The surface that the binder covered on MobC, a plasmid mobilization relaxosome protein from Amycolatopsis, ran mainly along two long helices, where a strip of leucines and valines was bordered by arginines. The starting design was a 68-residue minibinder made of two helices joined by a short loop.

Target sequence, possibly one domain of the protein: MQHNETGVSAAGEVATEPARTRGHSQDGPRRPRTSLAYNDVEWSIIEQAAALDGRKPGSWASLAALDAARMRVSGVVLDRGVLSKLYLAVTDLSNQLAKIGGNLNDVAKHANSTHEVETVREQALAILERVRLRVVEARGLLAGLRHALR

Starting binder sequence: MSVKEKLKRIEKHLDSLEKNLEEIAKLADELIKKLGDSEISKKIKKKISEDNKEVDKIIKTVEEIEKL

Computed backbone of the complex, before any changes:
Amino acid sequence: MQHNETGVSAAGEVATEPARTRGHSQDGPRRPRTSLAYNDVEWSIIEQAAALDGRKPGSWASLAALDAARMRVSGVVLDRGVLSKLYLAVTDLSNQLAKIGGNLNDVAKHANSTHEVETVREQALAILERVRLRVVEARGLLAGLRHALR
Amino acid sequence: MSVKEKLKRIEKHLDSLEKNLEEIAKLADELIKKLGDSEISKKIKKKISEDNKEVDKIIKTVEEIEKL
């Protein structure tokens, strides 16, 4: 995990420009080491895999080589696709928590009848249940990542 | 910190988040019985704030793993 992060180039990075970004790891910034060579067919497969993971092809290939090395050296298996799904699920939790706070705050401030309070409470509890389901999803993704590590 | 240890950290934060969700649900049930109770509202806001912090920690740890 990176301890001193250096920002990559401006927002809206283009997936087709792998040489613009080097990335970082927890042990510092990455730098070029050597060229990798692929024919057109091999590169097309790499491009497709990178697109599935939402990464630039050069970045994807660099991480894939590192992941394979970690597997070989220490047996670490990391499914970056599952990790991306975990990130998205957790991000949705933040969004839903903001909705719960707003709904319950409105009840505390404005409700003048039992019916109005019950309606807002039911809405907040429905959002709470959605959040609970997202936590269950995140735990399942996490369990999958941990199982791969043994 | 290893990937295994980072995943344990994420699970710990999920545990804290889930505990607070249970408390928020209980407080929401109490709110209908004590309409306008500002102390219940303050407790709910505090638990939501704690959960937002837990979510931020999980996101940060996931980002750390992505940069390995």

Every structure, and every gain, loss or lack of change, was estimated by computation rather than measured. Each variant was made from the template, meaning the best design so far, and compared with it. All edits were to the binder.

The first variant combined Gly36Glu with Lys67Gln. Gly36, in the loop, grazed target Ala108, while Lys67, near the end of the second helix, lay against target His24 and Ser25 and made a backbone hydrogen bond to Arg30. The variant ranked far lower and could not be placed reliably on the target. The loop may have needed glycine's backbone freedom, but either edit could have been responsible.

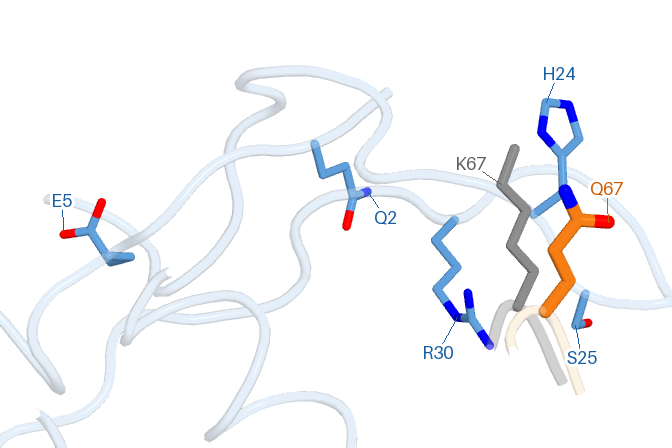
Lys67Gln with target His24, Ser25 and Arg30, showing the old side chain in gray, the new one in orange and target residues in blue. Only one of the repeated predictions is pictured each time, with dashes for its possible hydrogen bonds; a bond that most other predictions lack is treated as absent in the text.

Ala25Phe and Val55Arg changed one position in each helix. Ala25 only brushed target Leu128, whereas Val55 rested on target Val90 and Ser94. The predicted effect was strongly negative, and no dependable complex emerged. A bulky ring may have crowded the helices, or arginine may have brought charge into a largely nonpolar contact.

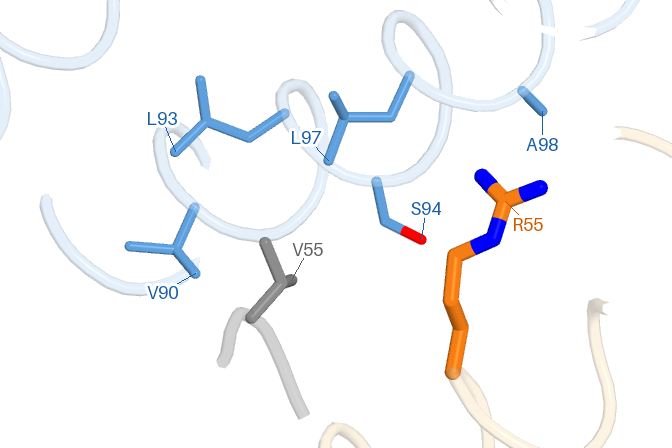
Val55Arg, laid onto the template's pose, with target Val90, Leu93, Ser94 and Leu97.

Ile24Val and Asp29Glu were both in the first helix, where Ile24 touched target Leu128 and Asp29 formed a salt bridge with target Arg121. The pair was predicted to be very harmful, leaving the binder's position uncertain. Both edits preserved chemical character, which suggested that side-chain length mattered at one or both sites.

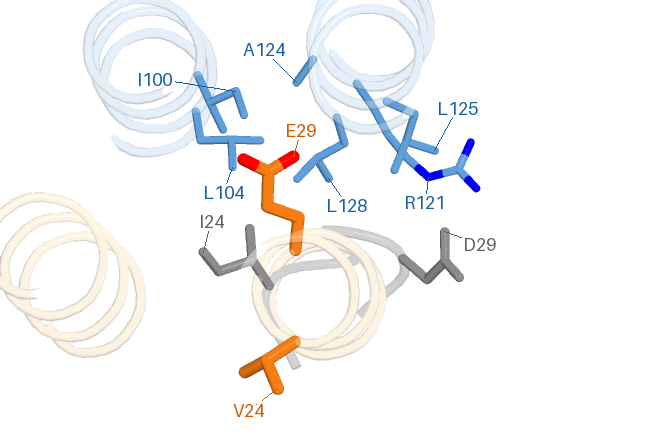
Ile24Val and Asp29Glu, superimposed on the template's pose, with target Arg121, Leu125 and Leu128.

Ser41Leu replaced a small polar residue early in the second helix that made glancing contact with target Asn105 and Ala108. The modelled interface deteriorated sharply, and no convincing arrangement remained. Those faint contacts did not explain the loss, although leucine may have been too large for the space.

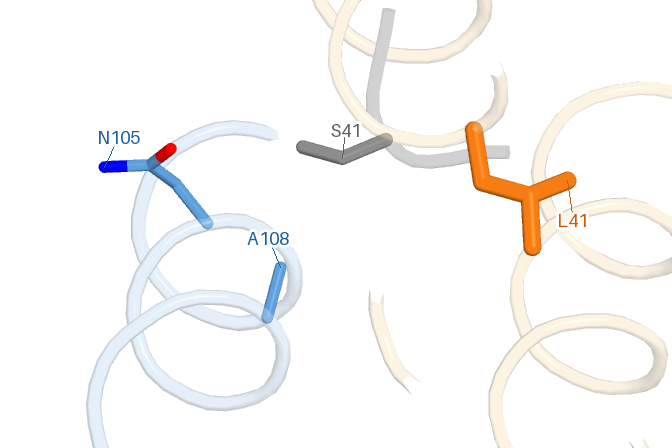
Ser41Leu, laid onto the template's pose, with target Asn105 and Ala108.

Leu14Glu was paired with Lys67Ser. Leu14, in the first helix, lay against target Ala138 and Arg139, and Lys67 met target His24, Ser25 and Arg30. The variant ranked far lower, with no trustworthy placement. Putting a carboxylate into a hydrophobic contact was a plausible cost, though it could not be separated from the loss of the lysine.

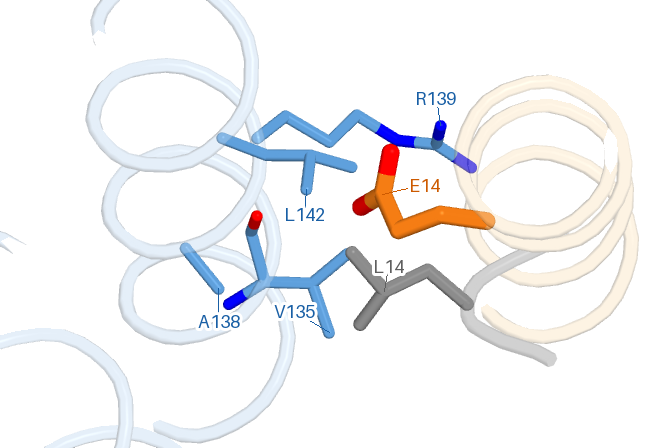
Leu14Glu, overlaid on the template's pose, with target Ala138, Arg139 and Leu142.

Ile32Val shortened a side chain near the end of the first helix that rested on target Val117 and Arg121. The modelled interface improved, and this variant became the template. Valine kept both contacts and added target Glu118. Elsewhere, binder Leu21 gained contact with target Leu128, binder Leu35 left target Ala111, and binder Lys45 stopped packing against target Asn105 but kept its hydrogen bond. The smaller hydrophobic residue probably let the helices settle a little differently.

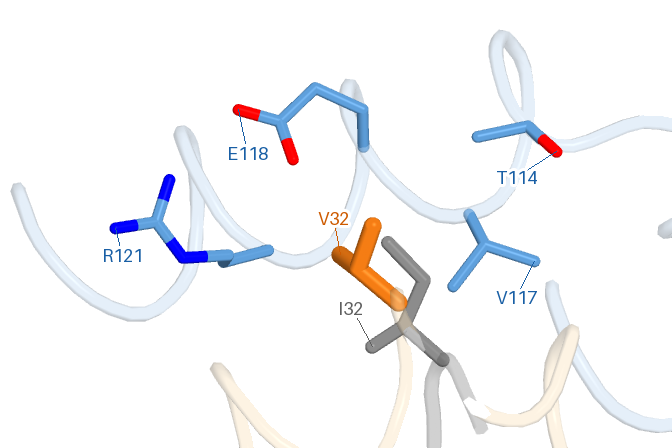
Ile32Val with target Thr114, Val117, Glu118 and Arg121.

With Val32 carried forward, Asp51Tyr altered a residue in the middle of the second helix that lay against target Leu97. The predicted effect was strongly negative, and the binder had no reliable position. Although an aromatic ring might seem a good neighbor for leucine, there may have been too little room for it.

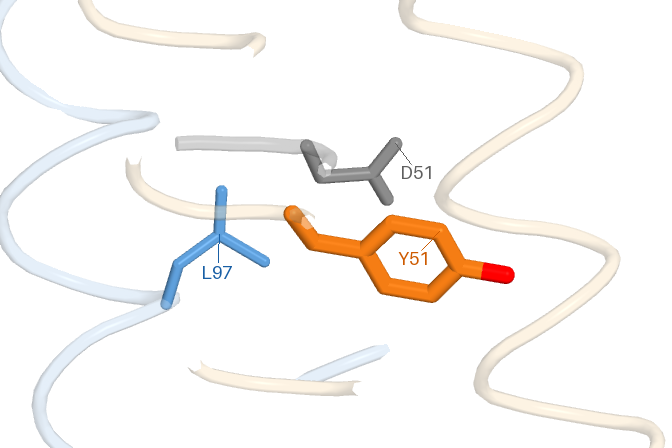
Asp51Tyr, laid onto the template's pose, with target Leu97.

Ile24Leu and Asp29Gln revisited the contact with target Leu128 and the salt bridge to target Arg121. Together they were predicted to be very harmful, yielding no credible complex. Leucine changed the branching and glutamine removed the charge. Both pairs tried here were consistent with a need for exact fit, but neither showed which position mattered.

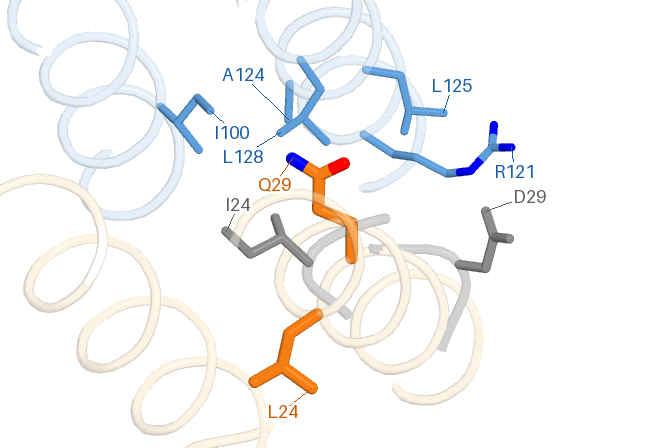
Ile24Leu and Asp29Gln, superimposed on the template's pose, with target Arg121, Leu125 and Leu128.

Ala28Leu and Ser41Lys enlarged residues on either side of the loop, which in this template lightly touched target Arg121 and Leu104, respectively. The variant ranked far lower. The binder adopted a different pose, with Leu28 against target Gly144 and Leu145 and Lys41 against target Leu149. One or both larger side chains probably did not fit the original arrangement, so the new contacts reflected displacement.

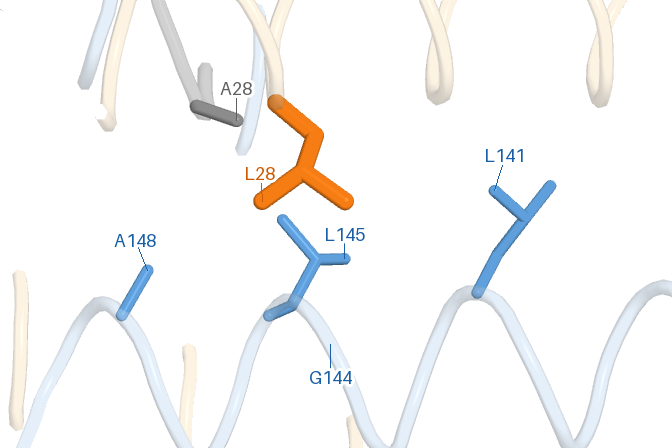
Ala28Leu, with the old binder laid onto the variant's pose, beside target Leu141, Gly144, Leu145 and Ala148.

Leu68Ala trimmed the binder's terminal residue, which made backbone hydrogen bonds to target Arg70 and Arg80. The modelled interface deteriorated greatly, and the placement became uncertain. Alanine could in principle make the same backbone bonds, so these contacts did not explain the result.

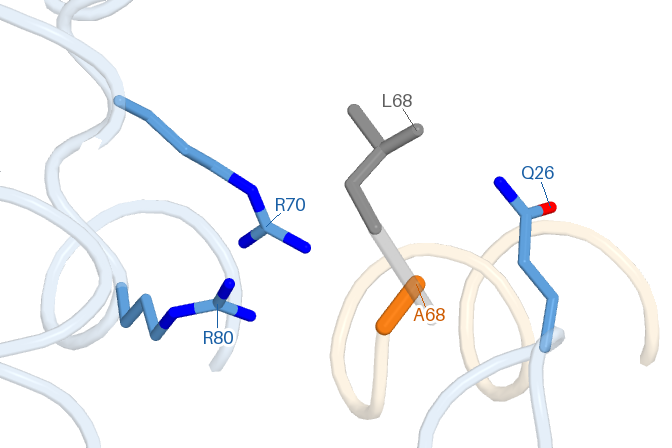
Leu68Ala, overlaid on the template's pose, with target Gln26, Arg70 and Arg80.

Glu66Arg reversed a charge late in the second helix, where glutamate touched target Leu83 and made a backbone hydrogen bond to Arg80. The edit was predicted to be very harmful. In a changed pose, Arg66 formed a salt bridge with target Glu129 but sat near the like charge of target Arg132. Repulsion from target Arg80 may have disfavored the original position.

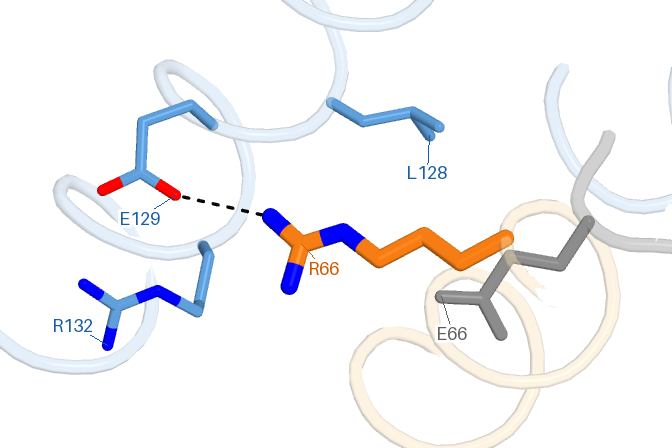
Glu66Arg, with the old binder laid onto the variant's pose, beside target Leu128, Glu129 and Arg132.

Leu7Gly and Leu68Met changed opposite ends of the chain. Leu7 nestled among target Leu142, Leu145 and Arg146, and Leu68 made its backbone bonds to target Arg70 and Arg80. The predicted effect was strongly negative, with no dependable complex. Glycine removed a hydrophobic side chain and tends to destabilize helices, but position 68 had already proved sensitive on its own, so either edit might have contributed.

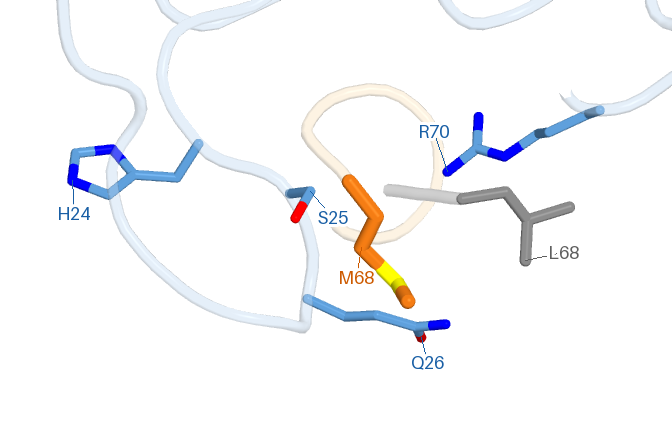
Leu68Met, laid onto the template's pose, with target His24, Ser25, Gln26 and Arg70.

Gly36Ile came with Lys45Tyr. The loop glycine now grazed target Val117, and Lys45, in the second helix, hydrogen-bonded to target Asn105. The variant ranked far lower, and its position on the target was unresolved. Both variants that replaced Gly36 fared badly, consistent with a turn that needed glycine, but each carried another edit, and here tyrosine could have disrupted the hydrogen bond.

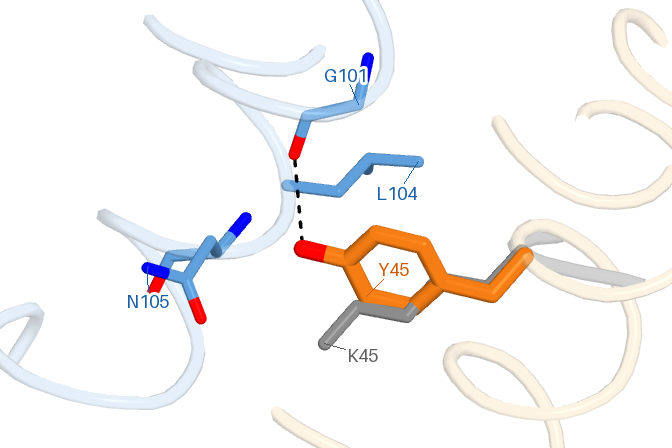
Lys45Tyr with target Gly101, Leu104 and Asn105.

Glu18Leu put a hydrophobic residue in the middle of the first helix, where glutamate formed a salt bridge with target Arg139. The modelled interface deteriorated severely, leaving no reliable pose. Leucine could not pair with arginine's charge, and the lost bridge was the likely cause.

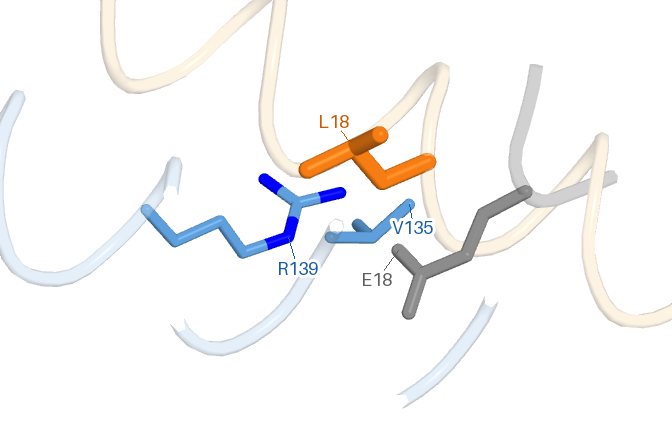
Glu18Leu, superimposed on the template's pose, with target Val135 and Arg139.

Ile44Glu made the converse exchange in the second helix, at an isoleucine resting on target Leu104. It was predicted to be very harmful, and the binder could not be positioned with confidence. Glutamate beside leucine would probably have had to shed water without gaining a charged partner.

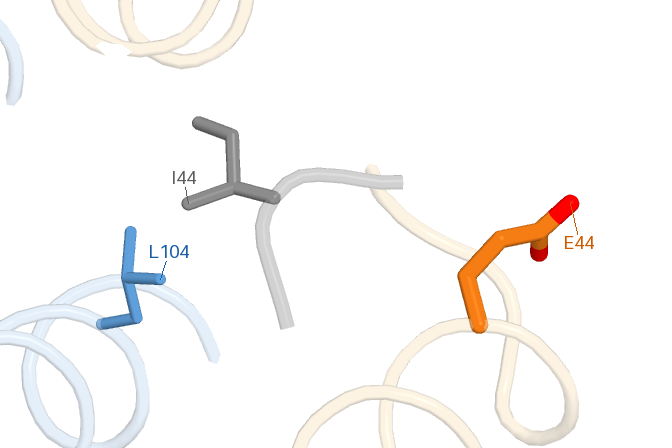
Ile44Glu, laid onto the template's pose, with target Leu104.

Lys8Asp was combined with Val62Ile. Lys8, in the first helix, had no lasting contact with the target, while Val62, in the second, lay against target Leu83, Leu86 and Tyr87. The variant ranked higher and became the template. Asp8 formed a salt bridge with target Arg146, Ile62 kept valine's neighbors, and binder Glu63 lost its contact with target Tyr87. Better charge pairing, fuller hydrophobic packing or both could have accounted for the gain, since neither edit was tried alone.

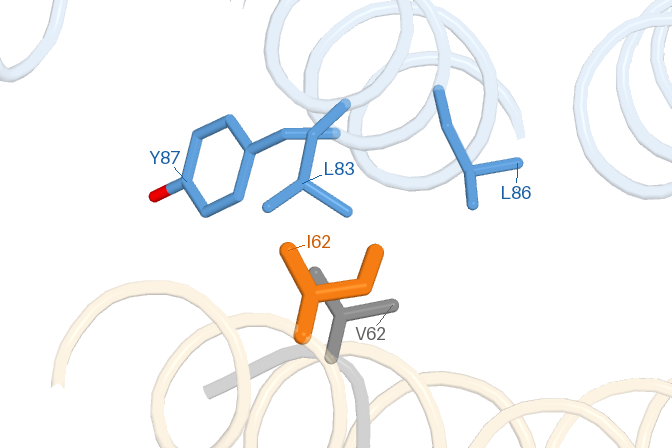
Val62Ile with target Leu83, Leu86 and Tyr87.

That variant, carrying Lys8Asp, Ile32Val and Val62Ile, was the best design overall. It ranked far higher than the starting design, and its interface was predicted with confidence.

Final binder sequence: MSVKEKLDRIEKHLDSLEKNLEEIAKLADELVKKLGDSEISKKIKKKISEDNKEVDKIIKTIEEIEKL

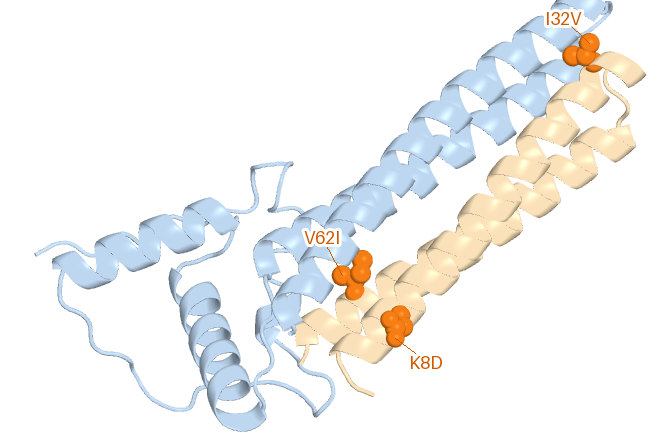
The whole final complex, with the target in pale blue, the binder in pale orange and the side chains from Lys8Asp, Ile32Val and Val62Ile as orange spheres.

The predictions favored a long hydrophobic face on the binder. On the first helix, Val3, Leu7, Ile10 and Leu14 covered the target from Ala138 to Leu149, Leu21 and Ile24 met target Leu128, and valine suited position 32 better than isoleucine beside target Val117 and Arg121. On the second, Ile44, Ile48, Val55, Ile58, Ile59, Ile62 and Ile65 followed the target from Leu104 back to Leu78. Along the edge, the favored design matched acids to arginines: binder Asp8 and Glu11 to target Arg146, binder Glu11, Asp15 and Glu18 to target Arg139, and binder Asp29 to target Arg121. Binder Lys45 hydrogen-bonded to target Asn105, and binder residues 66 to 68 added backbone hydrogen bonds.

The clearest things to avoid in the binder, each predicted from a single edit, were an acid at position 44, leucine in place of Glu18, a reversed charge at 66, bulky replacements at 41 or 51, and trimming Leu68. Paired edits argued more tentatively for retaining Leu7, Leu14, Ile24, Asp29, Gly36 and the alanines at 25 and 28. Overall, the predictions favored closely fitted hydrophobic side chains along the target's nonpolar strip, small residues around the binder's turn, and negative charges facing the target's arginines.